# Designing a minibinder against a Succinimonas secretion chaperone

The target is a type III secretion system chaperone from Succinimonas, or possibly one domain of it. The site combines an exposed strand, its neighbouring loops and parts of two helices. The binder is a 75-residue miniprotein with both helices and strands.

Target sequence: MLTLEKTNELLKAVGDQTLELDENNCCEIGLTDGDLIINVRFVPEDGRLLIAAVIGEIPDSSPMAALHLLGELMKANFMWDVTSGNTLSMADDTRIVLQSCYTDASEKPFSEFLLNYAESCEYLTAWYADLRNEVLQNFTEEEELNEDDVYVPDDDEEPEEYSLENAGADLKGQMLLA

Starting binder: SLRELMAEAKEIGGRIRFFFFRSNGRYVAVIFRRDDEDRLQREVLEADDEEDLEDELEEVVYRLRNGLDFRLERQ

A model of the two together, with the target as the first chain:
């Protein structure tokens, strides 16, 4: 079982002497200039590290596209081959998360584990982005065959929609509830 | 920009990975690279702002381009 002290040693071996868990047993490690954030949480009860990063988001514009994408994500998890041993899941909102776990039973050094996880994040982010665009285009074309009858009785939509570009900003809170 | 410099480093240096975080208001970038014997090498870049970090990364790219050890010599 990992201890808090051992976990901080593992983090410092990846980063530098300043990288350590915060007061909530969490830390954040950025990839690609911070566009993708790896969230780390130490679980003292189990002596393990939980690893998570947002790799995409389910669209809310088409229920059929969302259903199709969820099906493809389920297929991608099959036998962990496409995910390189990691798990695709959905947070309690629409965010798609690549999850993993590290313990002292792992045969790989933590730095090797994290490098492999980061590579999987980059691959799956690109893979999902392409899949999402293709699926939305297909289902948007089918929906355009139907008459658009959207009614907007009040145009009170908010200007600050989508100003939050850090898709991982709230994931740390969800990891604490696990 | 950091993004362009990181992309250039990956193009030249092969198996390079970056980890990026903030600590005490400083910017930290950690670079992992595998040598020809598959051994993992590590360098840490640290700066007070993004522009200074870019300057350090430019030196890393220069060293990679010229076949030098990518790890910086500090004074």
């Amino acid at each position: 079982m990992l201890t808090l002290e051992k976990t901080n040693e593992l983090l410092k071996a990846v980063g530098d002497q300043t990288l350590e868990l915060d007061e909530n047993n969490c830390c954040e490690i950025g990839l690609t200039d911070g566009d993708l954030i790896i969230n780390v949480r130490f679980v003292p009860e189990d002596g393990r590290l939980l690893i998570a990063a947002v790799i995409g988001e389910i669209p809310d514009s088409s229920p059929m596209a969302a259903l199709h994408l969820l099906g493809e994500l389920m297929k991608a998890n099959f036998m962990w081959d496409v995910t390189s041993g990691n798990t695709l899941s959905m947070a309690d909102d629409t965010r798609i998360v690549l999850q993993s776990c590290y313990t002292d039973a792992s045969e790989k050094p933590f730095s090797e584990f994290l490098l492999n996880y980061a590579e999987s994040c980059e691959y799956l982010t690109a893979w999902y982005a392409d899949l999402r665009n293709e699926v939305l285009q297909n289902f948007t074309e089918e929906e355009e065959l139907n008459e658009d009858d959207v009614y907007v009785p009040d145009d009170d939509e908010e200007p600050e929609e989508y100003s939050l570009e850090n898709a991982g900003a709230d994931l740390k809170g969800q990891m604490l509830l696990a | 920009s950091l993004r362009e410099l990181m992309a250039e480093a990956k193009e030249i240096g092969g198996r390079i990975r970056f980890f990026f975080f903030r600590s005490n208001g400083r910017y930290v970038a950690v670079i992992f690279r595998r040598d020809d014997e598959d051994r993992l090498q590590r360098e840490v870049l640290e700066a007070d702002d993004e522009e200074d970090l870019e300057d350090e990364l430019e030196e890393v790219v220069y060293r990679l381009r010229n076949g030098l050890d990518f790890r910086l010599e500090r004074q």

All structures and binding effects here are computed, not measured. Each candidate is made from the best design so far, called the template, and compared with it.

## The paired strands and the target's first helix

Candidate 1 carries F20->H, and its predicted affinity falls sharply. Binder F20, in the first strand, lies against target G30 and hydrogen bonds to it backbone to backbone. With histidine, no reliable pose emerges. Glycine leaves a bare patch of backbone, which a nonpolar ring probably covers better than a polar one.

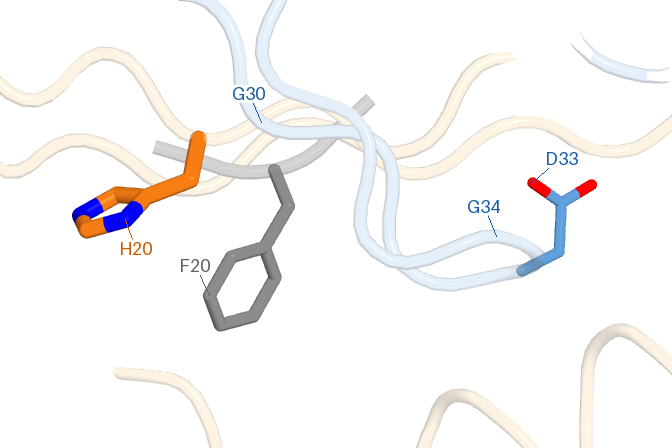
F20->H near target G30, D33 and G34, with the old side chain gray, the new one orange and target residues blue. These views use one predicted model apiece and draw its polar contacts as dashes; a bond that most other predictions lack is treated as absent in the text.

Candidate 2 makes R42->K in the third strand and ranks higher. The arginine hydrogen bonds to the backbone of target A13, V14 and G15, while lysine keeps the bonds to A13 and G15. Backbone carbonyls at a helix end suit a positive group, and the compact amine may fit more easily, though the contacts alone don't explain the gain. This becomes the template.

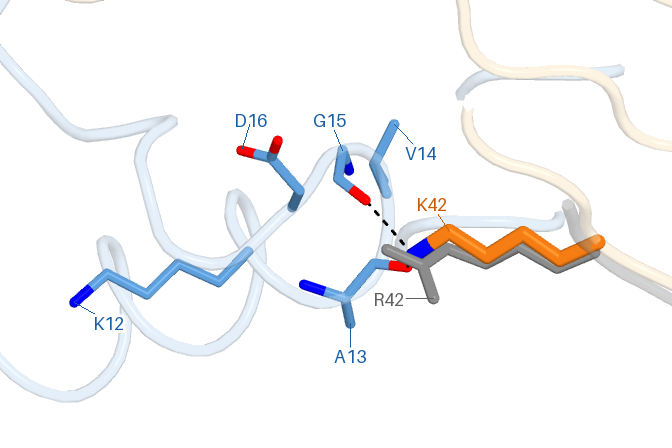
R42->K beside target K12 through D16.

Candidate 3 combines R17->L, F20->H and F21->W, all in the first strand, and is expected to be a much weaker binder. Binder position 17 loses its salt bridge to target E122 and moves from target L115, A118 and E119 to L31 and L114. Binder H20 makes no stable contact, while W21 rests on target T18 and L19. Histidine is the obvious suspect given candidate 1, but the three effects can't be separated.

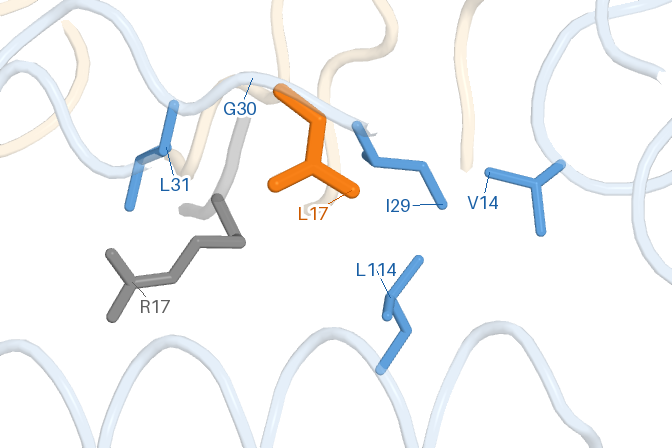
R17->L with target V14, I29, G30, L31 and L114, the old binder overlaid on the new pose.

Candidate 4 tries F20->H alone on the K42 template, and the predicted effect is strongly negative. The phenylalanine's contacts with target G30 and L31 again give way to an uncertain pose, so the lysine offers no rescue.

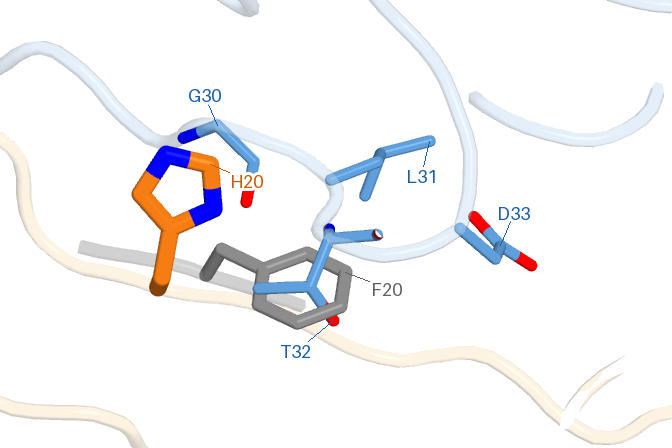
F20->H beside target G30 through D33.

With F20->I, R26->I and V28->A, candidate 5 ranks lower. Binder I20 preserves the pairing with target G30 but stops touching L31. In the binder's second strand, position 26 has no lasting contact either way, and position 28 goes from grazing target D16 to grazing T18. Isoleucine may be a partial substitute for the ring, although no replacement is isolated here.

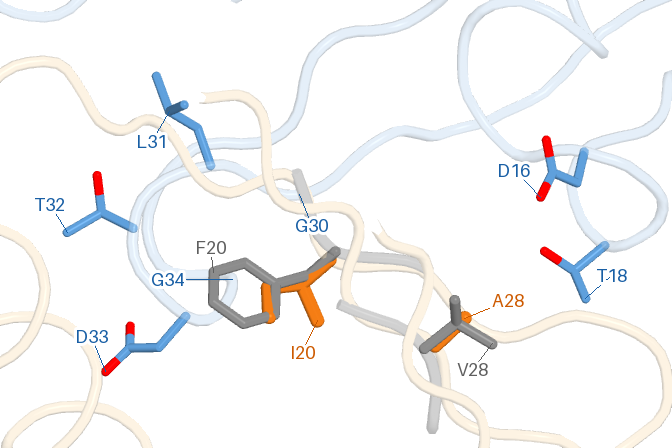
F20->I and V28->A with target D16, T18 and G30 through G34.

## The loops around the target's strand

Candidate 6 introduces L2->Q in the binder's first helix, and predicted affinity is essentially unchanged. Leucine leans on target D33, whereas glutamine only brushes it. That peripheral contact appears to be worth little.

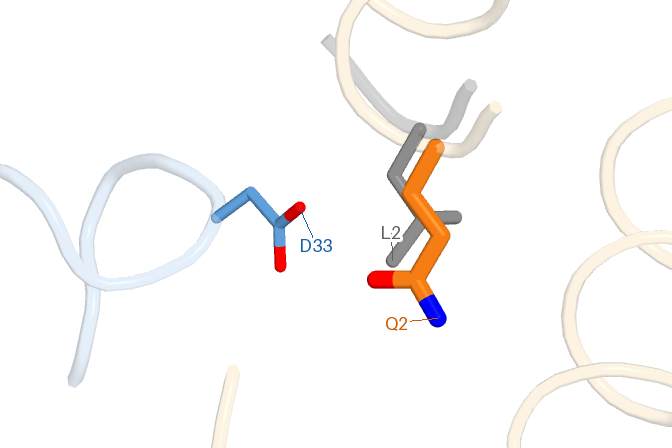
L2->Q next to target D33.

Candidate 7, S23->W in the first strand, ranks about level with the template. Serine's hydrogen bond to target T18 is exchanged for packing on target Q17, T18 and E20, with hydrogen bonds to E20 and the Q17 backbone. Meanwhile, binder K10 loses its salt bridge to target E122, and binder F19 leaves target V14. The gains and losses may cancel, and the template keeps serine.

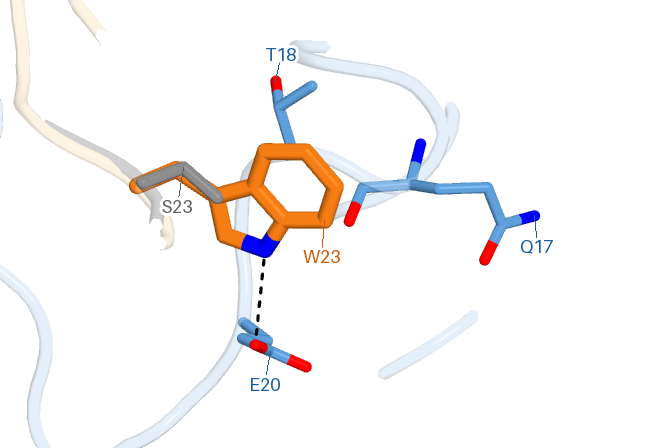
S23->W with target Q17, T18 and E20.

## Along the binder's first strand

For candidate 8, F20->Y, predicted affinity drops steeply. Tyrosine retains the backbone bond to target G30, but its ring moves from G30 and L31 to T32. Binder F21 and K42 also lose contact with target G15. The extra hydroxyl seems to displace the binder, so an aromatic ring alone is not enough.

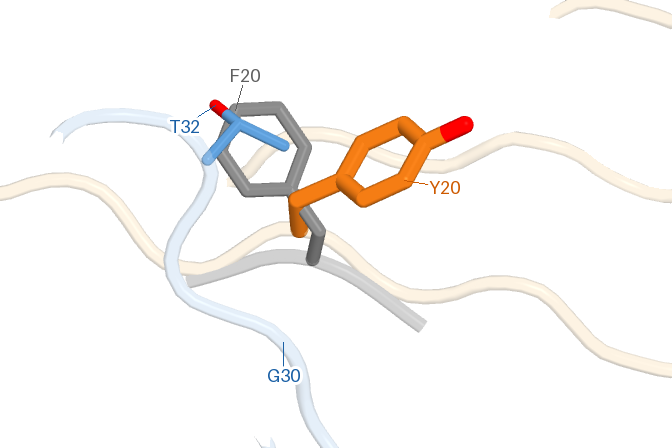
F20->Y with target G30 and T32, the old binder overlaid on the new pose.

Candidate 9 has F18->K and ranks far lower. Binder F18 only skims target G30 and L31, yet the lysine variant has no dependable pose. Such light contacts don't account for the loss. The ring may instead support the binder's own fold.

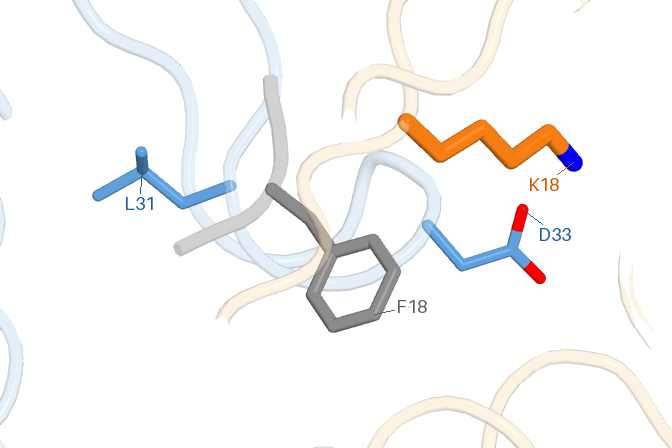
F18->K near target L31 and D33, the variant overlaid on the earlier design's pose.

Candidate 10 brings together F20->Q, R26->H and L40->A, with a strongly negative predicted effect. In the template, binder F20 covers target G30 and L31, binder L40 meets target L115 from the third strand, and R26 has no regular partner. The variant cannot be placed with confidence. Another polar residue at 20 fits the pattern, though the other replacements may contribute.

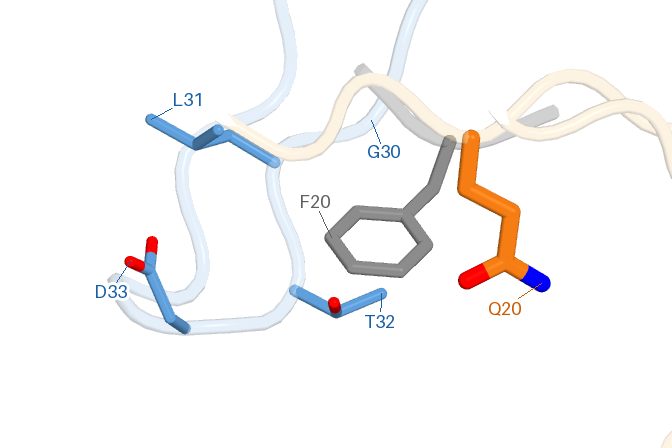
F20->Q beside target G30 through D33.

Candidate 11 makes F21->W alone and is expected to be a stronger binder. Phenylalanine touches target G15, D16 and L19. Tryptophan spans target V14, G15, T18, L19 and I29, and hydrogen bonds to both the backbone and side chain of T18. Binder S23 and V28 now pack on that threonine too. A larger ring bearing an NH donor plausibly suits this hydrophobic patch with its polar rim, a benefit that candidate 3 did not reveal. W21 joins K42 in the template.

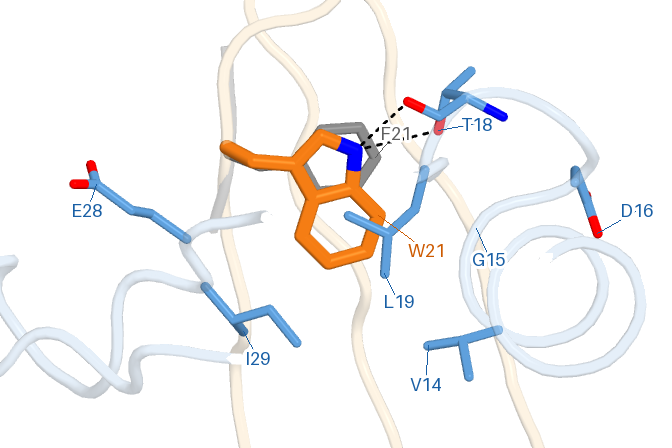
F21->W among target V14, G15, D16, T18, L19, E28 and I29.

## The target's helices and the binder's sheet

Candidate 12 carries R17->L, L40->A and K42->E, and predicted affinity falls. Binder L17 still lies along target L115, A118, E119 and E122, but without the salt bridge, and binder A40 hardly reaches L115. Binder E42 gives up lysine's bonds to the target A13 and V14 backbone and its salt bridge to target D16. A negative charge facing carbonyls and an aspartate is a likely cost, though it isn't tested alone.

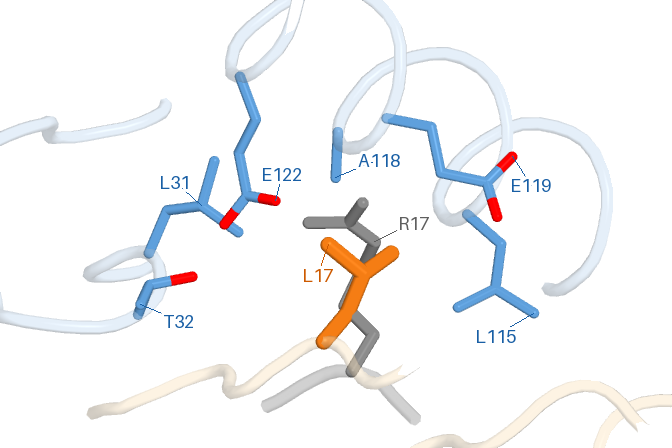
R17->L with target L31, T32, L115, A118, E119 and E122.

The predicted effect of candidate 13, V44->E in the third strand, is neutral. Valine sits against target G15 and D16. Glutamate keeps the G15 contact and adds hydrogen bonds to target T18 and the D16 backbone, but binder K42 loses its salt bridge to D16. It looks like an even trade, and valine stays.

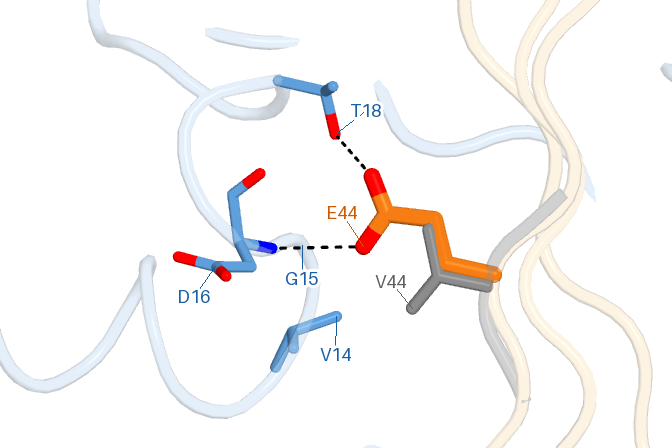
V44->E beside target V14, G15, D16 and T18.

Candidate 14, F18->L, is expected to be a far weaker binder. The phenylalanine is only lightly in touch with target G30, L31 and T32, but leucine, like lysine, leaves the pose unresolved. Hydrophobicity alone therefore seems insufficient, and the ring's size or shape may be what supports the strand.

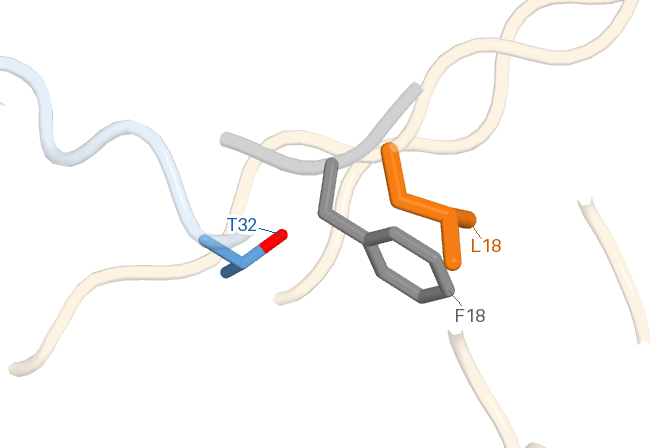
F18->L near target T32.

Candidate 15 tests R17->Y and ranks much the same. Tyrosine keeps the packing on target L115 and E119, and exchanges the E122 salt bridge for a hydrogen bond to E119. This suggests that binder position 17 can do without a positive charge.

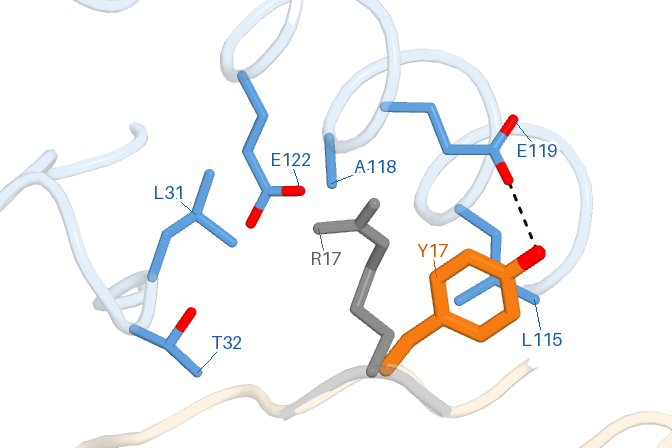
R17->Y with target L31, T32, L115, A118, E119 and E122.

In candidate 16, with K10->R, R17->M and R34->L, predicted affinity rises. From the binder's first helix, R10 maintains the salt bridge to target E122. Binder M17 loses its own bridge but packs on target L31, L115, A118, E119 and E122. In the second strand, binder L34 trades a salt bridge with target E112 for contact with L115, which binder F19 and L40 no longer touch.

The binder's loop residue R15 also picks up target N116 and E119, and binder R3 gains a salt bridge to target D33. Nonpolar side chains over the helix's hydrophobic face, with charges around it, could explain the gain, but no single replacement can be credited. All three are kept.

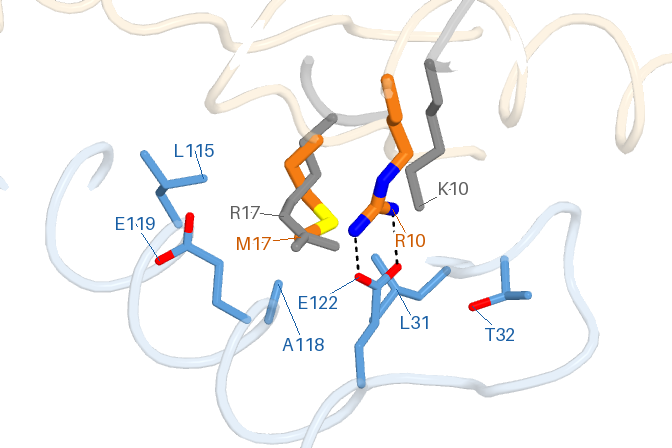
R17->M and K10->R with target L31, T32, L115, A118, E119 and E122.

## The whole interface

Candidate 16 is the best design overall, carrying K10->R, R17->M, F21->W, R34->L and R42->K. It ranks far higher than the starting binder, and its interface is predicted with confidence.

Final binder: SLRELMAEAREIGGRIMFFFWRSNGRYVAVIFRLDDEDRLQKEVLEADDEEDLEDELEEVVYRLRNGLDFRLERQ

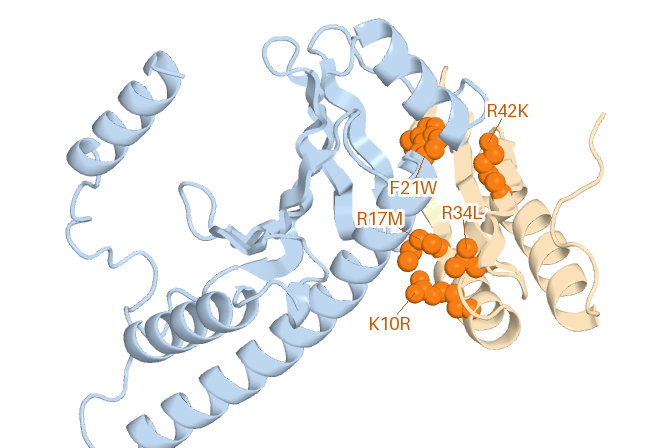
The final complex, with the target pale blue, the binder pale orange and side chains that differ from the start as orange spheres.

The predictions favor a binder strand paired with target G30, with phenylalanine at binder positions 18 and 20. Next to these, binder F19 covers target I29, L31, L114 and A118, and tryptophan at 21 supplies both bulk and hydrogen bonding by target T18. Lysine is preferred at binder 42, facing the target A13 backbone and D16.

Around target L115, the favored arrangement is nonpolar, with binder M17, F32 and L34. Binder arginines 3, 10 and 15 meet the target's acidic residues D33, D35, E119 and E122. Binder positions 2, 23 and 44 tolerate the replacements tried, with no predicted gain.

The predictions argue against replacing binder F18 or putting polar groups at 20, even tyrosine's hydroxyl. Less certainly, they also disfavor an acid at binder position 42.